Client: The target is a BolA-like protein from Pseudomonadota: MSHTPTLERISQALEPIFPIELRFTDYTRPEAGRAPAAGSLYHLFVISRRFEGLPKIDRHRIVYEYLKPFIGHGIHNINMTLLAPSESRH

The starting minibinder is: GPRYPLPSEEEIEEMRSILRRTLEEAERIKREHADHPLAEDIEVAALFLEIMGRDALNQFERGFLTAEDFIERINGFIEEVRRLAAQ

Co-folded model of the target and the binder:
């Protein structure tokens, strides 16, 4: 069974925060002379009303809690952009 | 399976000790920079270090990461915390 996280699996895991916008991409660049062990660099972009009024740290904690099944099981590096609707462009 | 021979208990404890001291440094930097313009980014970088550092230790324990690569990752994580604090 694959441990590769997919947009579908990530979207399902984050359903409890009712994302207005959700993007999940595998952004991996070859490093000089060495690829990262067991992993790709992922980027997660989420807009959710759940983040309104929360400091950045609390938003990250919420997301890590829901993504816990993936940490160490396919995600070994991830960048996150976590916004409230009031913070999104337009 | 593992990519490398499994580390000894002594090697595991050595890497665990490095992570522990690094987490303590990150926590200190967070507290010292509570009023810093980038305080929230420092907090996020410190949380990232904790989560990914524990994952890296698990990879090391399971033979998927060398001690050298573990140390390089931990150093990279803490250097980001330090870099933000130095802005």
């Amino acid at each position: 069974m694959s441990h590769t996280p997919t947009l579908e699996r990530i979207s399902q895991a984050l359903e409890p925060i009712f994302p207005i916008e959700l993007r999940f991409t595998d952004y991996t660049r070859p490093e000089a002379g060495r690829a990262p062990a067991a992993g790709s660099l992922y980027h997660l972009f989420v807009i959710s009303r759940r983040f309104e009024g929360l400091p950045k740290i609390d938003r990250h904690r919420i997301v890590y809690e829901y993504l816990k099944p993936f940490i160490g099981h396919g995600i070994h590096n991830i960048n996150m952009t976590l916004l409230a609707p009031s913070e999104s462009r337009h | 399976g593992p990519r490398y021979p499994l580390p000894s208990e002594e090697e595991i404890e050595e890497m665990r000790s490095i992570l522990r001291r690094t987490l303590e440094e990150a926590e200190r930097i967070k507290r010292e920079h509570a009023d810093h313009p980038l305080a929230e980014d420092i907090e996020v970088a410190a949380l990232f270090l904790e989560i990914m550092g524990r994952d890296a230790l698990n990879q090391f324990e399971r033979g998927f990461l060398t001690a050298e690569d573990f140390i390089e990752r931990i150093n990279g994580f803490i250097e980001e915390v330090r870099r933000l604090a130095a802005q």

Consultant: All the complexes are computer models, so structures and outcomes alike are predictions, not measurements.

Client: What does Asp69→Glu do in the binder's third helix?

Consultant: The mutant ranks about level with the starting design, which remains the parent. Asp69 forms a salt bridge with target Arg34, while the longer glutamate finds no lasting partner. That bridge appears to contribute little.

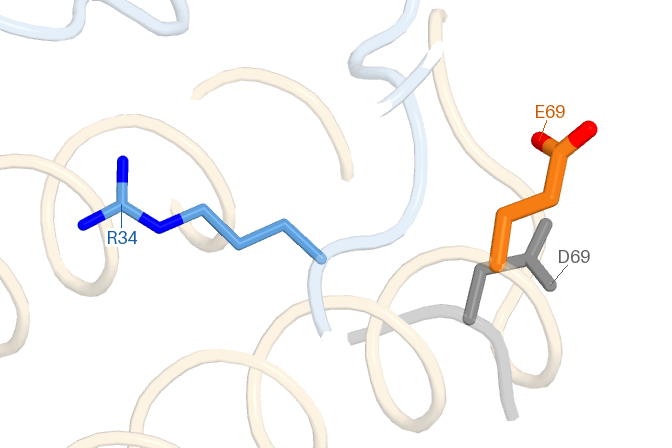
Asp69→Glu near target Arg34, with the old side chain in gray, the new one in orange and the target's residues in blue. Dashes in these pictures mark polar contacts in a single prediction; a bond that most other predictions lack is treated as absent in the text.

Client: And Glu43→Gly, in the second helix?

Consultant: The modelled interaction gets weaker, so Glu43 stays. Both residues only graze target Ile57, and the contacts don't explain the loss. Glycine's flexible backbone may make the helix less stable.

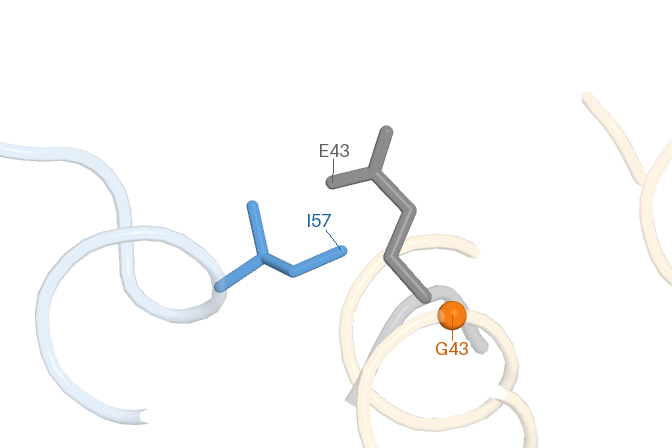
Glu43→Gly beside target Ile57.

Client: What about Ile51→Val, further along that helix?

Consultant: Predicted affinity hardly moves, and the parent is unchanged. Valine is one carbon smaller but rests against target Tyr64 just as isoleucine does.

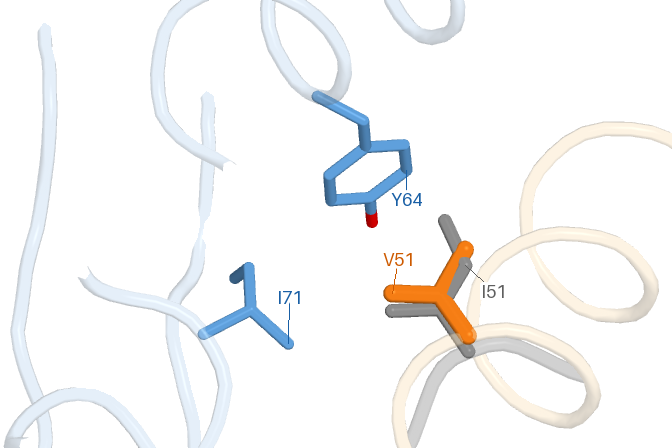
Ile51→Val with target Tyr64 and Ile71.

Client: How does Arg3→Leu fare, in the binder's N-terminal loop?

Consultant: It ranks higher and becomes the parent. Neither residue holds a steady contact with the target here, but binder Glu40 now meets target Pro55, and binder Met52 meets target Asn77. The benefit may be indirect, perhaps a small shift in how the binder sits.

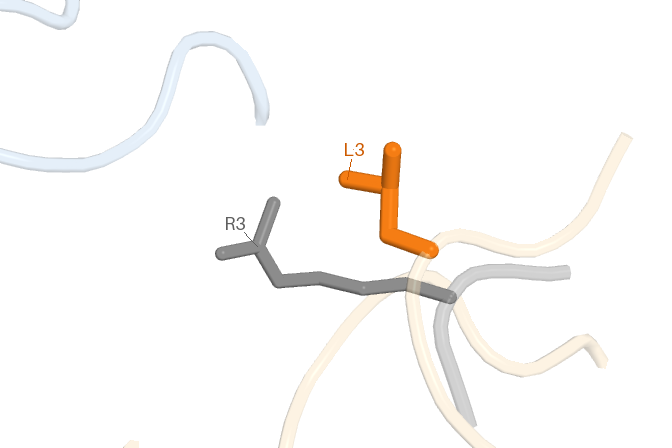
Arg3→Leu, with no target residue near enough to be drawn.

Client: What happens with Asp55→His in the second helix?

Consultant: Predicted affinity falls, and Asp55 is retained. The aspartate hydrogen-bonds to target His76, whereas histidine lies against target Ile71 and Gly72. Binder Gln59 also loses its hydrogen bond to His76, and the contacts that arrived with Leu3 disappear. Binder Phe48 gains some packing, apparently too little to compensate.

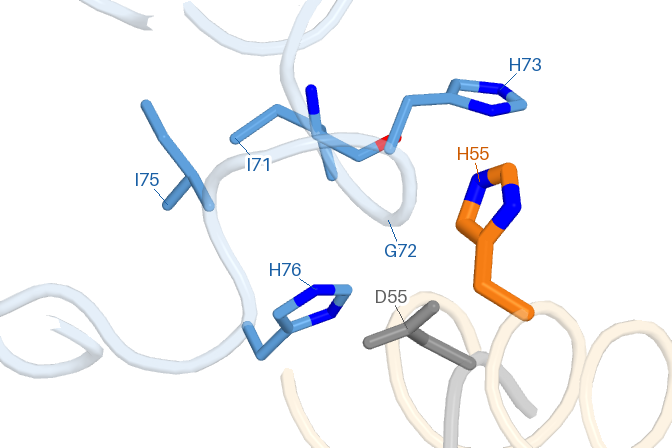
Asp55→His among target Ile71, Gly72 and His76.

Client: And Phe48→Lys, in the middle of that helix?

Consultant: This mutation is predicted to stabilize the complex, and it is carried forward. In the parent, phenylalanine only brushes target Tyr64, Asn77 and Ile78. Lysine hydrogen-bonds to Asn77, Asn79 and the backbone of Ile78, all on a target strand. Its amino group probably suits this polar patch by donating bonds that a phenyl ring cannot. Binder Leu47 also gains packing against target His60 and Arg61, although some contacts go, including binder Asp55's bond to target His76.

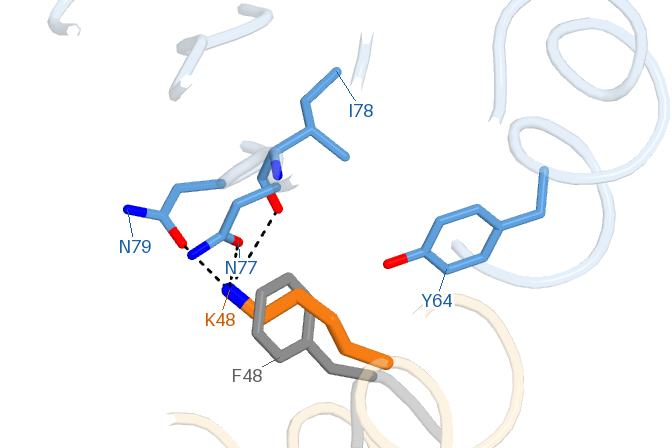
Phe48→Lys with target Tyr64, Asn77, Ile78 and Asn79.

Client: What does Phe77→Tyr do in the binder's third helix?

Consultant: The ranking is essentially the same, so Phe77 stays. Either ring leans on target Asn77. Other contacts come and go, with no evident net benefit from the added hydroxyl.

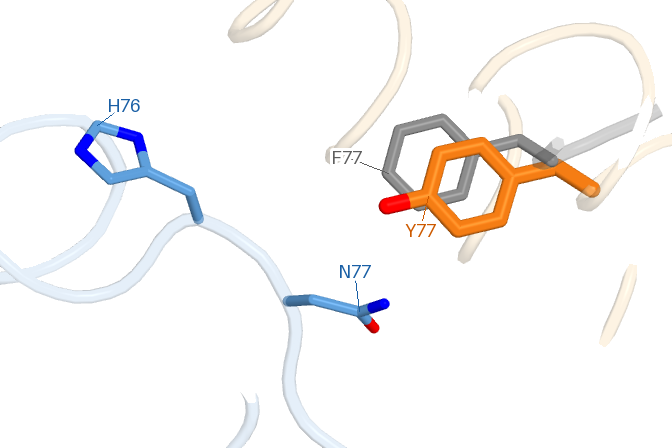
Binder Phe77→Tyr beside target His76 and Asn77.

Client: How about Met52→Gln in the second helix?

Consultant: It ranks lower and is dropped. Methionine packs against target Ile71 and Asn77. Glutamine instead hydrogen-bonds to target Tyr64 and the Ile78 backbone, while binder Lys48 loses its bonds to that backbone and to Asn77. The two side chains may be competing, so a new hydrogen bond has to be weighed against those it displaces.

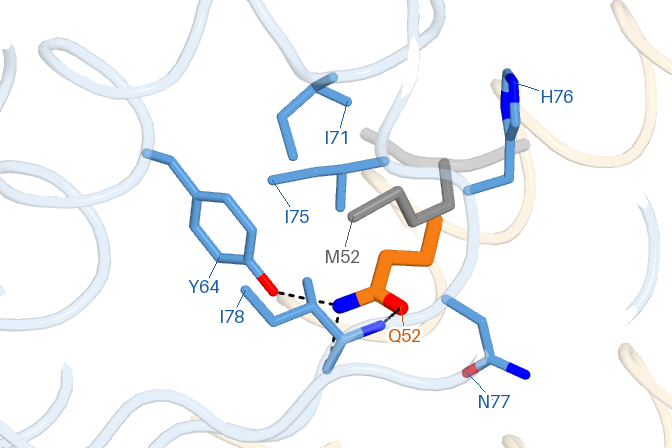
Met52→Gln among target Tyr64, Ile71, Asn77 and Ile78.

Client: And Arg73→Lys in the third helix?

Consultant: The modelled interaction gets stronger, making this mutant the parent. Arginine hydrogen-bonds to the backbone of target Ala38 and lies against Ala38 and His76. Lysine keeps the charge but bonds to the backbones of both Ala37 and His76, which its shorter side chain may fit better. Elsewhere, binder Leu3 reaches target Ala35, and binder Asp55 trades contact with target Ile71 for its earlier bond to His76.

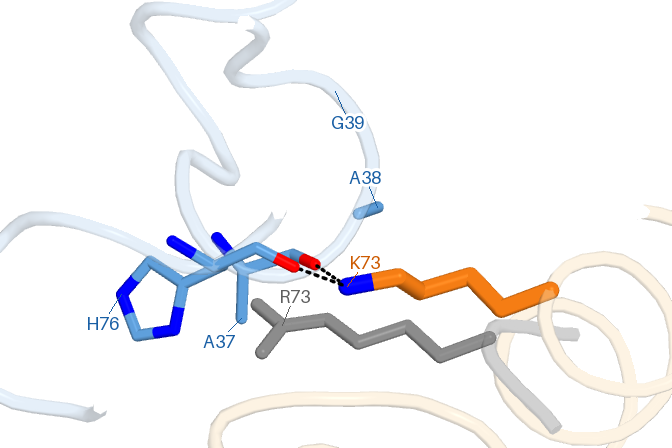
Arg73→Lys with target Ala37, Ala38 and His76.

Client: What comes of Leu47→Phe in the second helix?

Consultant: Predicted affinity holds steady, and Leu47 remains. Both side chains sit against Ile57, His60, Arg61 and Tyr64 on a target helix. There seems to be room for a ring, but no reward for it.

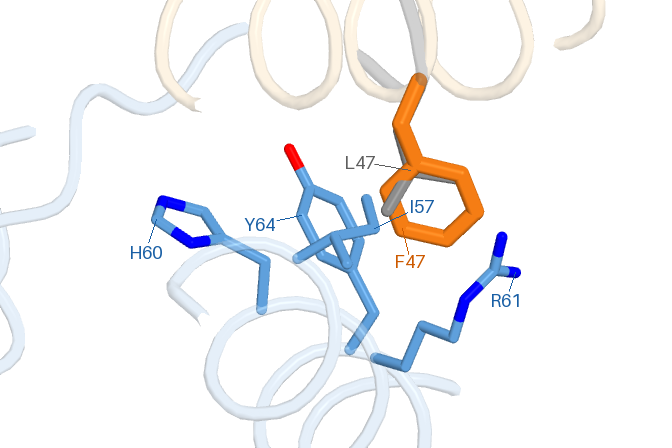
Leu47→Phe against target Ile57, His60, Arg61 and Tyr64.

Client: And Leu47→Tyr?

Consultant: It ranks alongside the parent and isn't adopted. Tyrosine keeps leucine's contacts with target Ile57, Arg61 and Tyr64, though not His60. Its ring presumably supplies enough nonpolar surface.

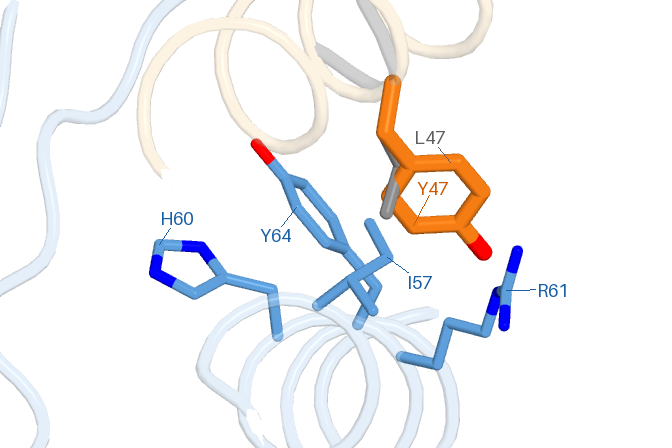
Leu47→Tyr with target Ile57, His60, Arg61 and Tyr64.

Client: What about Leu47→Asp?

Consultant: That is predicted to destabilize the complex severely, so leucine stays. The mutant cannot be placed reliably on the target, which leaves its contacts unknown. Since leucine, phenylalanine and tyrosine all serve, the likely problem is putting a short, charged group where the target helix needs nonpolar cover.

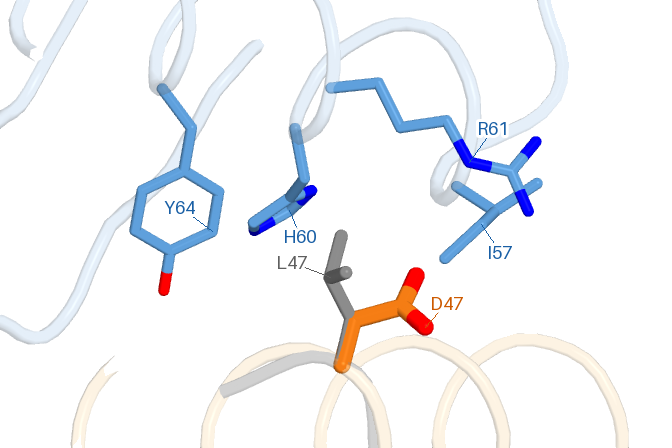
Leu47→Asp laid onto the parent's pose, near target Ile57, His60, Arg61 and Tyr64.

Client: How does Ile51→Val behave in the current parent?

Consultant: Again the ranking barely shifts, and Ile51 is kept. Valine preserves the contact with target Tyr64, and binder Val44 loses touch with target Ile57 at no apparent cost.

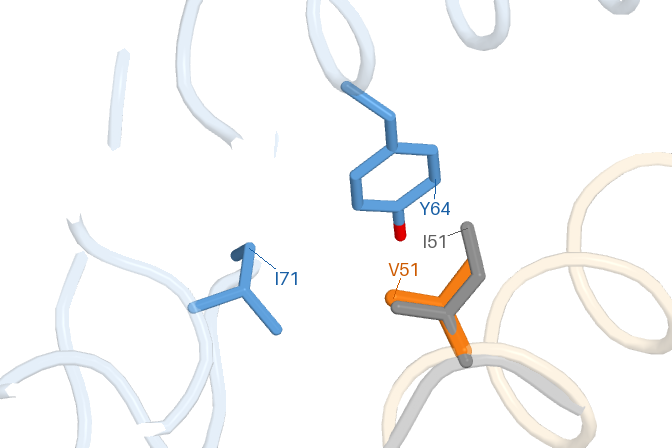
Ile51→Val near target Tyr64 and Ile71.

Client: And Lys48→Phe?

Consultant: Predicted affinity falls sharply, so Lys48 stays. Phenylalanine rests on target Ile78 but cannot make lysine's hydrogen bonds to that strand. Binder Leu47, Asp69 and Phe77 also lose contacts, with target His60, Ala38 and Asn77 respectively. This reversal suggests that the lysine helps seat both binder helices.

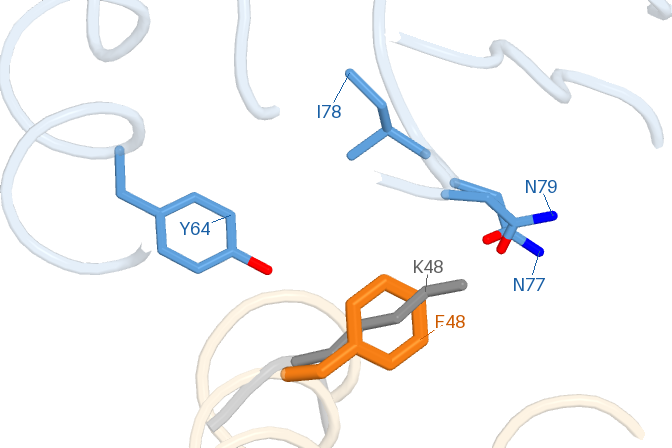
Lys48→Phe with target Tyr64, Asn77, Ile78 and Asn79.

Client: What does Tyr4→Phe do in the N-terminal loop?

Consultant: It leaves the modelled interaction about as strong as before and isn't carried forward. Tyrosine skims target Ala35, and phenylalanine settles more fully against it, but that small contact seems to matter little.

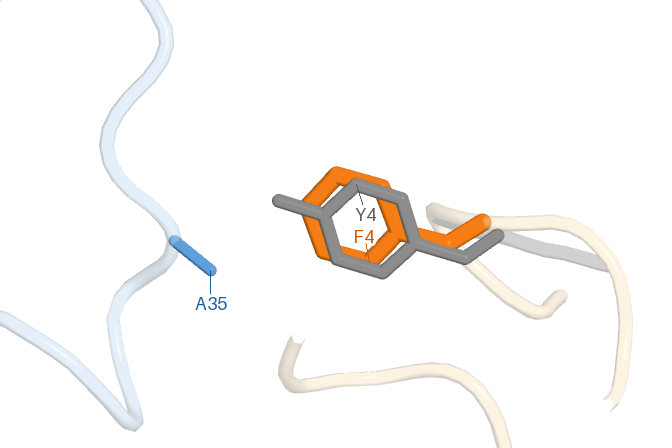
Tyr4→Phe beside target Ala35.

Client: How about Ile51→Tyr?

Consultant: There is no real change in rank, and the parent stands. Tyrosine, like isoleucine, contacts target Tyr64. Binder Val44 parts from target Ile57, and binder Lys48 loses its bond to the target's Ile78 backbone, so that single bond may be dispensable.

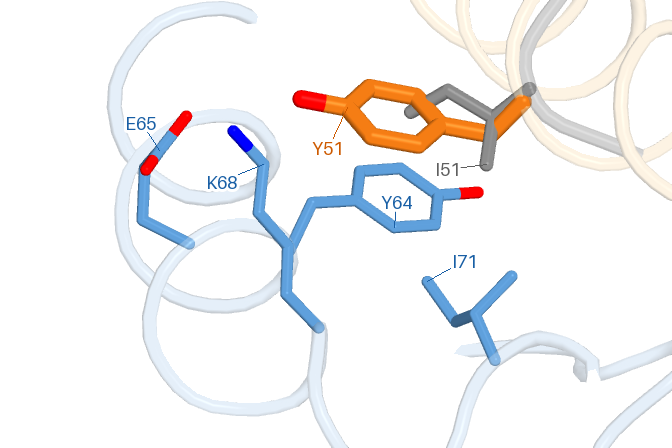
Ile51→Tyr among target Tyr64, Glu65, Lys68 and Ile71.

Client: And Gln59→Asn, late in the second helix?

Consultant: The prediction is neutral, so Gln59 remains. Glutamine touches target Ala37 and His76, while the shorter asparagine reaches only Ala37. A new hydrogen bond from binder Asp55 to the backbone of target Gly72 may offset the loss.

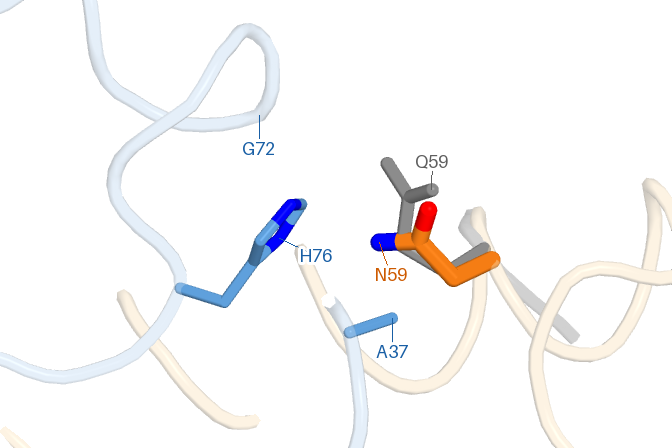
Gln59→Asn with target Ala37, Gly72 and His76.

Client: What about Glu40→Asp, early in that helix?

Consultant: Mutant and parent rank about equally, and Glu40 is kept. Glutamate lies along target Pro55 and Lys56, whereas aspartate scarcely reaches Lys56. That packing looks unimportant.

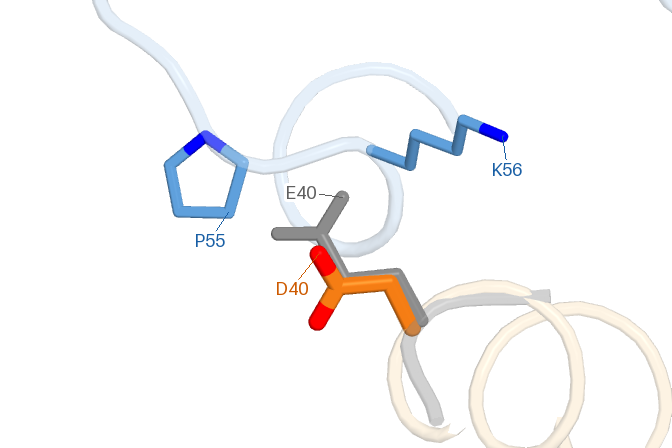
Glu40→Asp near target Pro55 and Lys56.

Client: And Ile51→Leu?

Consultant: Predicted affinity is much the same, so isoleucine stays. Leucine also meets target Tyr64, although binder Leu47 loses its packing against target His60 and Arg61.

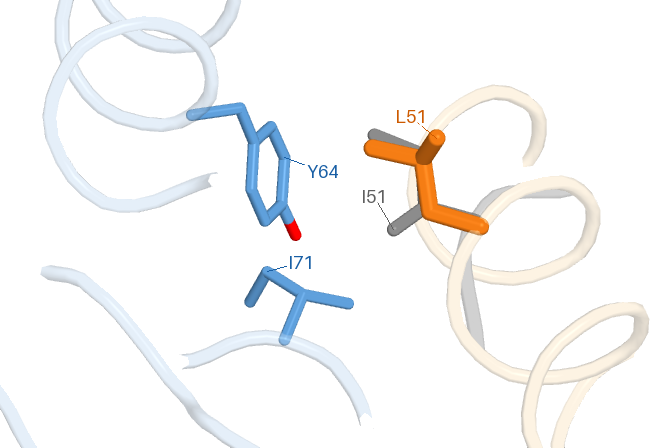
Ile51→Leu beside target Tyr64 and Ile71.

Client: Which design is best overall?

Consultant: The one carrying Arg3→Leu, Phe48→Lys and Arg73→Lys. It ranks far above the start, and its interface is predicted with confidence. Its sequence is: GPLYPLPSEEEIEEMRSILRRTLEEAERIKREHADHPLAEDIEVAALKLEIMGRDALNQFERGFLTAEDFIEKINGFIEEVRRLAAQ

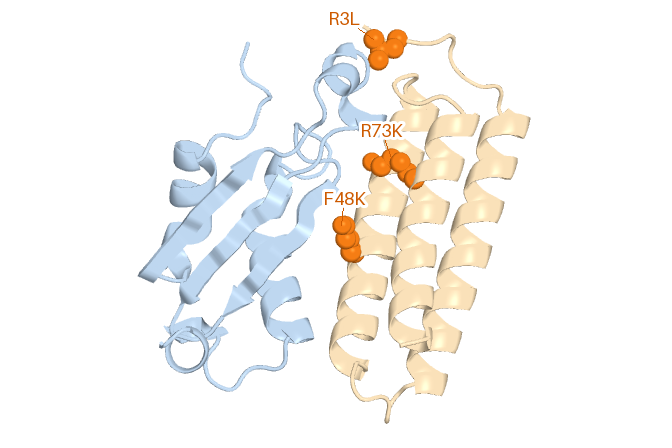
The whole final complex, with the target in pale blue, the binder in pale orange and the side chains that differ from the start as orange spheres.

Client: So what does this target want from a binder?

Consultant: The predictions favor nonpolar packing on the target helix, combined with hydrogen bonds to the neighboring strand and loop. Binder position 47 needs a sizeable, mostly hydrophobic side chain against target Ile57, His60, Arg61 and Tyr64, with leucine, phenylalanine and tyrosine about equal. Binder position 51 is tolerant, meeting Tyr64 with isoleucine, valine, leucine or tyrosine.

On the polar side, the models prefer lysine at binder position 48, bonding to the target strand from Asn77 to Asn79, and lysine at 73, bonding to the backbones of target Ala37 and His76. They also favor binder Asp55 facing His76, and binder Met52 packing nearby without disturbing Lys48. Leucine outranks arginine at binder position 3, for reasons that remain unclear.

The choices to avoid most, by these predictions, are aspartate at binder position 47 and phenylalanine at 48, followed by glycine at 43, glutamine at 52 and histidine at 55. The conservative swaps at binder positions 4, 40, 59, 69 and 77 make little predicted difference.